# Side-chain changes in a minibinder against a Ralstonia HD domain protein

The target was an HD domain-containing protein from Ralstonia solanacearum.

Target sequence: MKILDVYKLAASLHSGQTDTLGRPYIEHLSRVFLRVCERDGNYNQQVAALLHDAIEDGKGTAGELLQAGVPAAAVALVMVLTKDQQQSYLEYVVGVKAYPEAVLVKRCDLEDNS

Starting minibinder: SREETIREMKELLRRAGAGLDEESRREAEAIAEALDEDPLQAYARAYKRLQDKFSAEVRARLTELILRL

Predicted starting complex, target first:
Amino acid sequence: MKILDVYKLAASLHSGQTDTLGRPYIEHLSRVFLRVCERDGNYNQQVAALLHDAIEDGKGTAGELLQAGVPAAAVALVMVLTKDQQQSYLEYVVGVKAYPEAVLVKRCDLEDNS
Amino acid sequence: SREETIREMKELLRRAGAGLDEESRREAEAIAEALDEDPLQAYARAYKRLQDKFSAEVRARLTELILRL
């Protein structure tokens, strides 16, 4: 799956979603993607940047991402980056820190949110 | 075609940039030139660096064009 195909998938999943400023959500995802690229993130980290909120926001499931052709390693990163309602914030942070490839993506996401 | 879509994106960036301050105009030109090498990264750079400089209409058109690519 090419990174442009992943972008198109992300744009489709988040269609009609806006950020807190009323801007299309894909614009946030595009900025996080670029931050990962500028830090020499690998393909799976670039994919995760575009898809990191798909599961958290209820726009897709891990199974749906796999069916669309997203590699299993990238889906694993998205799952690590997804805080579910059963996790405390501390449990979530510990999970992200235990997976170094996810840390880069989370840092880029936090930087865009600031 | 891919080449036509990239040409339209370049034209849009240059036209939208022409009405901006000199620093932003130069950035829009640099992004337009980067489209040949990596269109998705160039597209994302427009949002990261010029998001507040472009109208919502310009940003929506850029998104429409990258989705056709």

All structures and binding effects described here were predicted, and none was measured.

## 1. K48R

K48R, in the binder's third helix, lowered predicted affinity relative to the starting design. The lysine had lain against target R31, L34 and R35 and formed a salt bridge with E38. Arginine lost R31 and the bridge while keeping a positive charge near R35, so it probably paid for the repulsion with less in return.

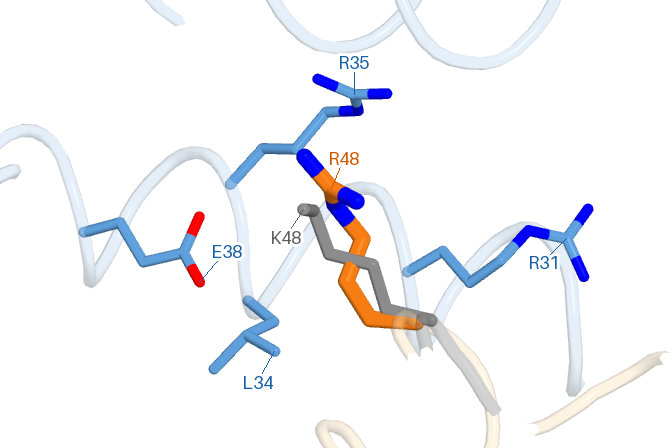
K48R beside target R31, L34, R35 and E38, with the old side chain gray, the new one orange and target residues blue. Each close-up shows one of several predicted models, with close polar atoms joined by dashes; the discussion ignores those that don't recur across predictions.

## 2. K48Q

Predicted affinity also fell with K48Q. Glutamine removed the like charge near target R35, but gave up the E38 salt bridge and touched only L34. Although binder Y47 gained a contact with target R31, neutralizing position 48 was apparently not enough by itself.

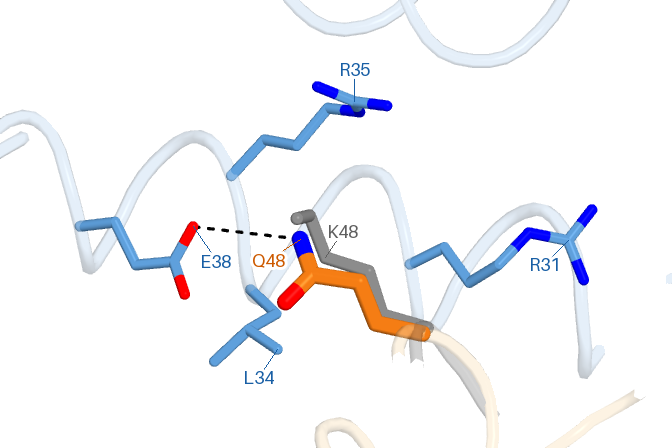
K48Q with target R31, L34, R35 and E38.

## 3. K48L

The K48L mutant had higher predicted affinity and became the best design so far. Leucine lost the bridge to target E38 but kept the contacts with R31, L34 and R35, while binder Q41 gained target L34 and binder Y47 gained target R31. Arginine stems can form a greasy surface with a neighboring leucine, and L48 probably covered it without lysine's repulsion.

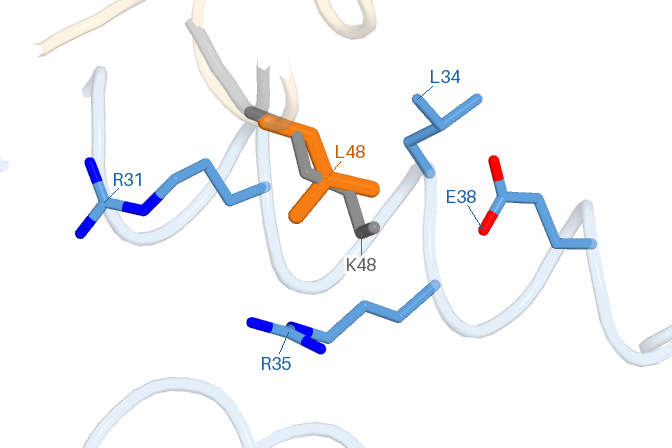
K48L with target R31, L34, R35 and E38.

## 4. L67I

Adding L67I, in the fourth helix, to the K48L design left predicted affinity about the same. Leucine had rested against target Y7 and K8, whereas isoleucine made a backbone hydrogen bond to K8 instead. The trade seemed roughly even, and L67 stayed.

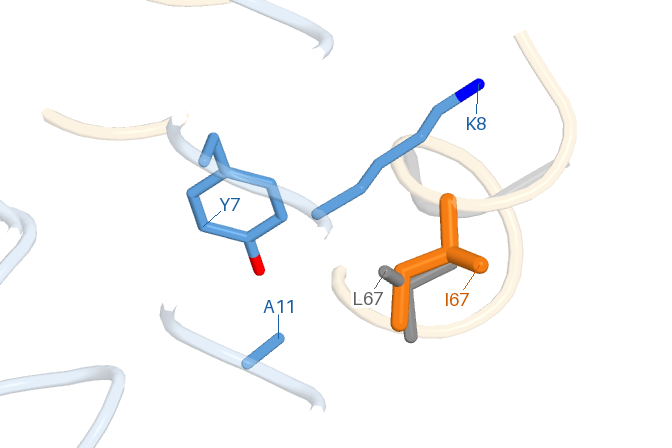
L67I near target Y7, K8 and A11.

## 5. Y43F

Y43F, in the third helix, gave lower predicted affinity than the best design so far. The ring still met target Y7, but without its hydroxyl it lost the hydrogen bond to that residue, the likeliest cause of the drop. Elsewhere, binder Q41 lost target L34 and binder L67 gained target A11.

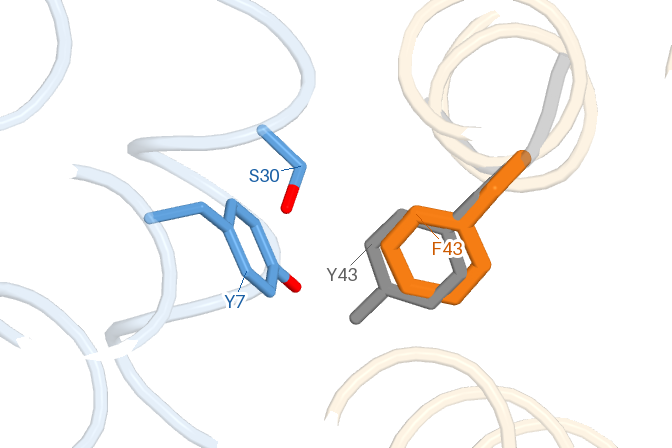
Y43F near target Y7 and S30.

## 6. D52L

In the loop after the third helix, D52L reduced predicted affinity. Aspartate had formed a salt bridge with target R23, which leucine only grazed. Neighboring binder Q51 also lost its hydrogen bonds to target R23 and E27, suggesting that D52 supported a small polar network.

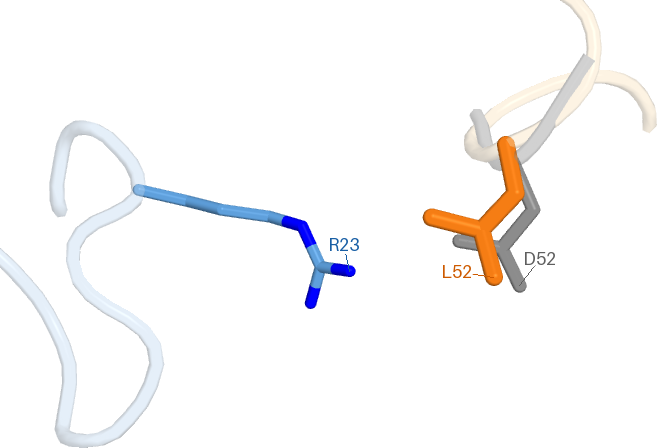
D52L beside target R23.

## 7. L69F

Predicted affinity dropped with L69F, at the binder's C terminus. Both leucine and phenylalanine lay against target L4, so the larger ring found no new partner. The contacts did not explain the loss.

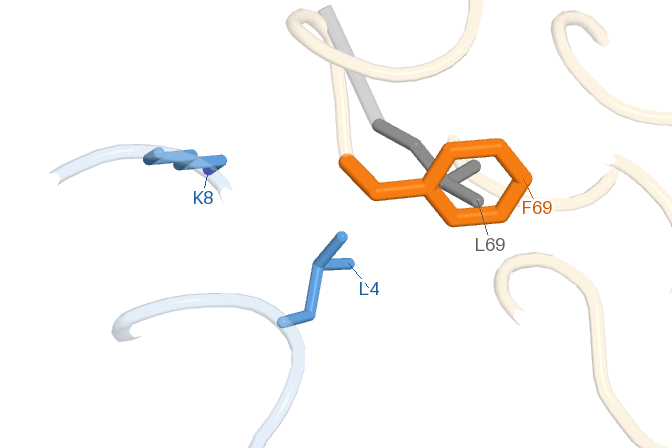
L69F near target L4 and K8.

## 8. L48A

The L48A mutant came out lower in predicted affinity than the best design so far. Alanine scarcely reached target R31 and L34 and lost R35, and the contacts that binder Q41 and Y47 had gained with leucine disappeared. The patch seemed to need nonpolar bulk that a methyl group could not supply.

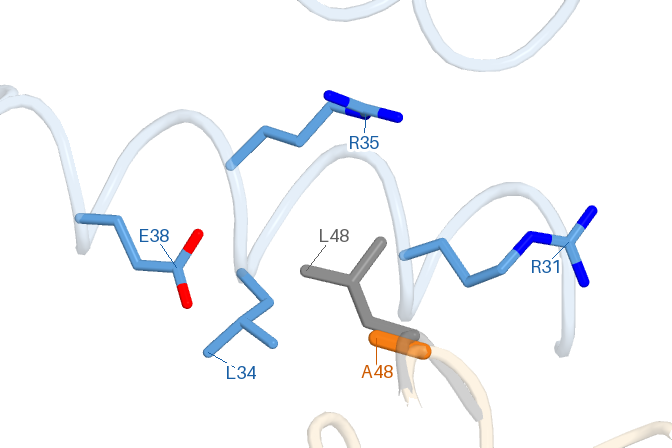
L48A with target R31, L34, R35 and E38.

## 9. L48M

L48M lowered predicted affinity as well. Methionine reached target R31, L34 and R35 just as leucine had, although binder Q41 lost its contact with target L34. The branched, less flexible leucine may have fitted better or cost less to hold in place.

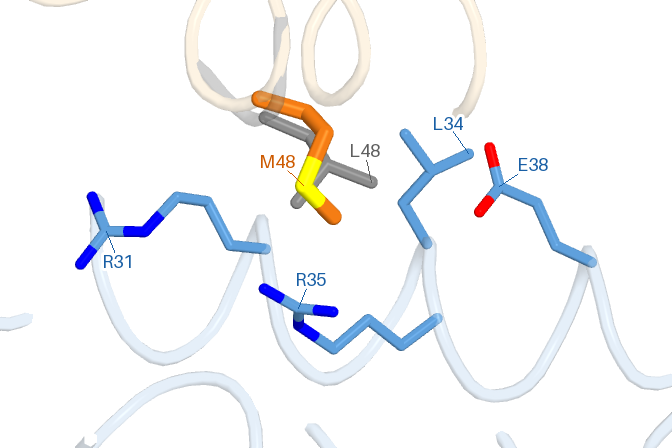
L48M with target R31, L34, R35 and E38.

## 10. Y47M

Predicted affinity rose with Y47M, in the third helix, and this change joined K48L in the best design so far. Tyrosine had touched target E27 and R31, while methionine kept only E27. Binder Q51 shifted its packing from target R23 to R31 and lost its hydrogen bond to E27. Binder R59 settled against target R23, and binder Q41 lost target L34. A slimmer side chain may have let its neighbors sit more comfortably, but these mixed gains and losses offered no clear explanation.

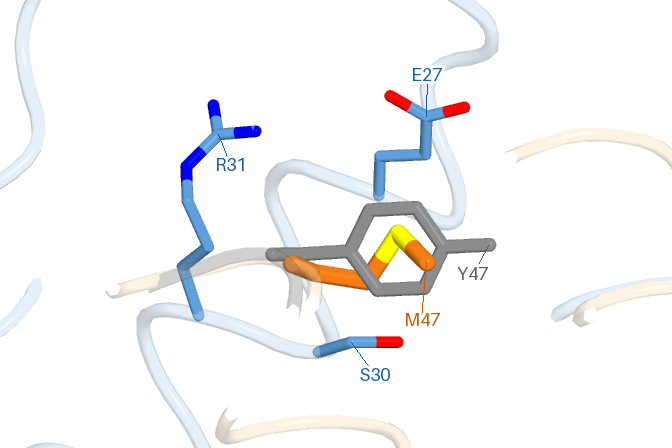
Y47M near target E27, S30 and R31.

## 11. R59H

R59H, in the fourth helix, made little difference to the predicted affinity of the Y47M and K48L design and was not kept. Arginine had touched target R23 and E27, forming a salt bridge with E27. Histidine merely touched E27, and binder Q51 lost its hydrogen bonds to target R23 and R31. Relief of the repulsion from R23 may have offset those losses.

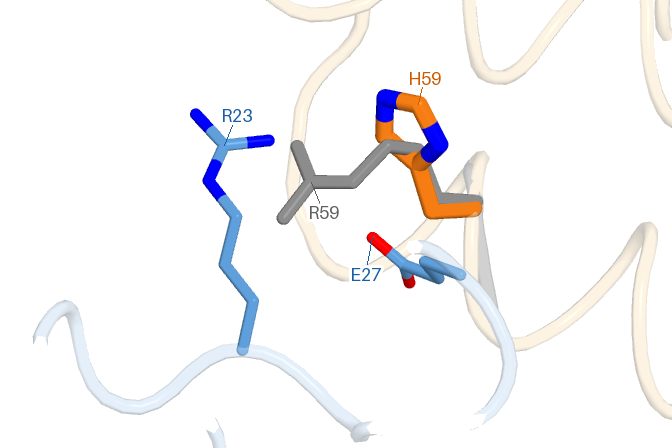
R59H beside target R23 and E27.

## 12. L69F

Made again with M47 present, L69F left predicted affinity essentially unchanged and was set aside. The terminal leucine now only brushed target L4 and K8, and phenylalanine restored a fuller contact with L4. The same change had been unfavorable earlier, so its effect appeared to depend on the surrounding design.

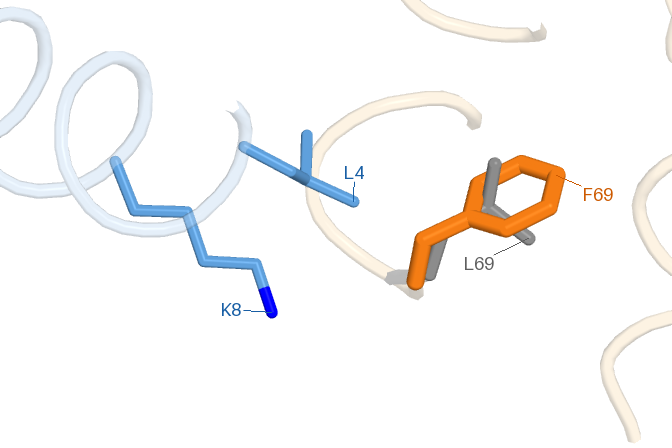
L69F near target L4 and K8.

## 13. R59P

Predicted affinity held about steady with R59P, and arginine stayed. Proline hardly reached target E27, giving up the salt bridge along with the repulsion from R23. Binder Q51 moved a hydrogen bond from target R23 to E27, and binder A44 gained target L34. As with histidine, the result suggested that R59 brought little net benefit.

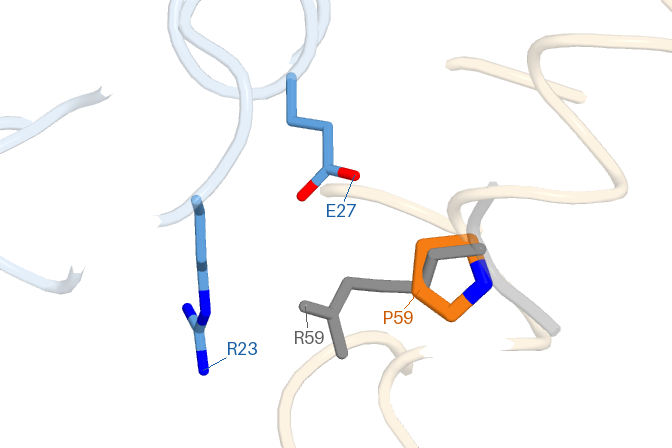
R59P beside target R23 and E27.

## 14. Q51D

The loop mutant Q51D roughly matched the best design so far in predicted affinity and did not replace it. Glutamine had hydrogen-bonded to target R23 and R31 and leaned against R31. Aspartate formed a salt bridge with R23 instead, which plausibly made up for those contacts, and binder A44 gained target L34.

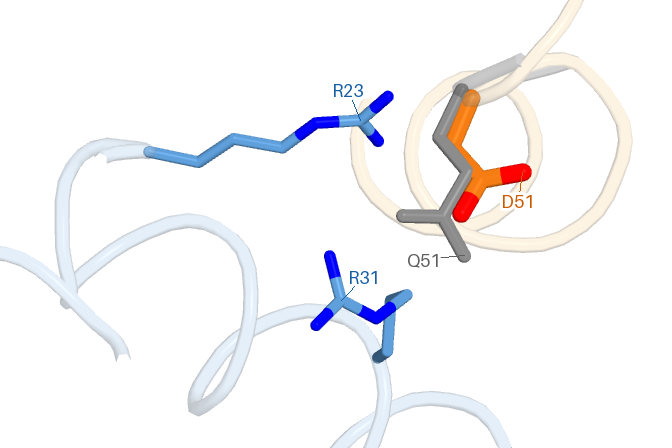
Q51D beside target R23 and R31.

## 15. L67F

L67F produced no appreciable shift in predicted affinity, so leucine remained. Phenylalanine kept the contact with target K8, exchanged Y7 for A11 and added a backbone hydrogen bond to K8. Together with L67I, this suggested that the site accepted several hydrophobic shapes.

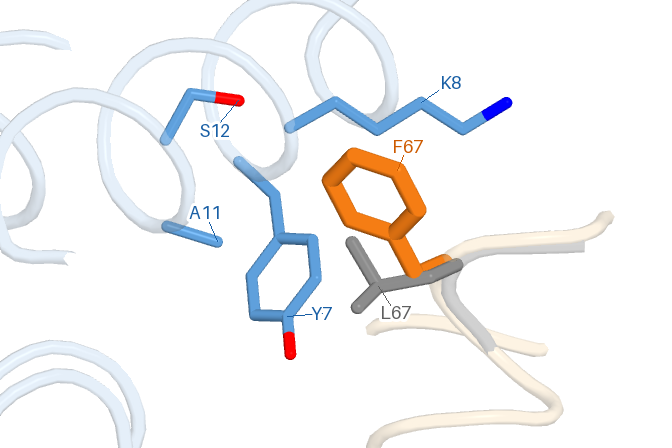
L67F near target Y7, K8, A11 and S12.

## 16. Q51W

With Q51W, predicted affinity was far lower than for the best design so far. Tryptophan lay against target E27 and hydrogen-bonded to it, but lost glutamine's bonds to R23 and R31. Binder L40, A44 and L48 also lost contact with target L4, F33 and R35, respectively. The bulky ring probably disturbed how the third helix sat on the target.

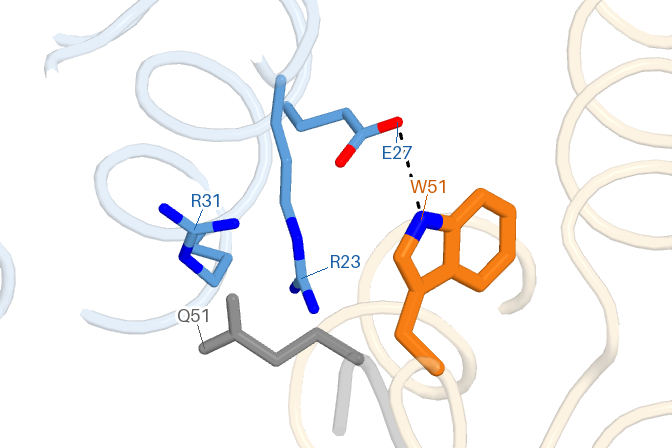
Q51W beside target R23, E27 and R31.

## The final design and what the target wants

The best design overall carried Y47M and K48L, and its predicted affinity was far higher than that of the starting design.

Final minibinder: SREETIREMKELLRRAGAGLDEESRREAEAIAEALDEDPLQAYARAMLRLQDKFSAEVRARLTELILRL

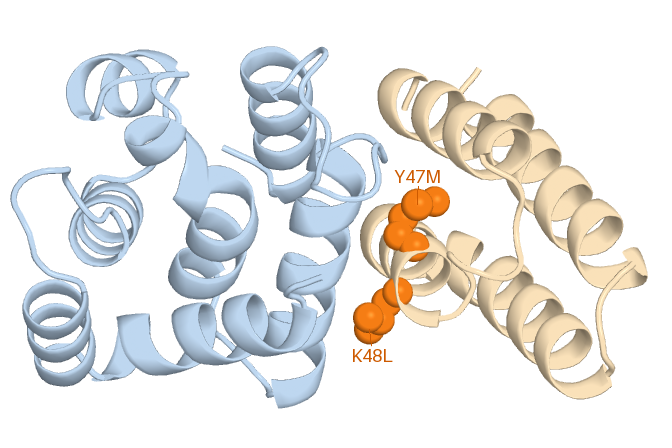
The final complex, with the target pale blue, the binder pale orange and the changed side chains M47 and L48 as orange spheres.

Much of the modelled interface ran along the binder's third helix. There, L40 met target I3, L4, Y7 and F33, while binder Q41, A44 and R45 together covered target S30, F33, L34 and C37. From the fourth helix, I66 met target L4 and Y7. None of these binder positions was varied, so their preferences remained unknown.

The predictions favored leucine at binder position 48, against target R31, L34 and R35, over lysine, arginine, glutamine, alanine or methionine. They preferred methionine to tyrosine at 47, and a tyrosine at 43 whose hydroxyl could bond to target Y7. Facing target R23, they favored a compact polar side chain at binder position 51, either glutamine or aspartate, and an aspartate at 52. Binder positions 59 and 67 tolerated the replacements tried, and phenylalanine at 69 offered no gain.

The changes to avoid, according to the predictions, were a positive charge next to target R35, loss of the binder's Y43 hydroxyl or D52 carboxylate and, most of all, a large ring at position 51.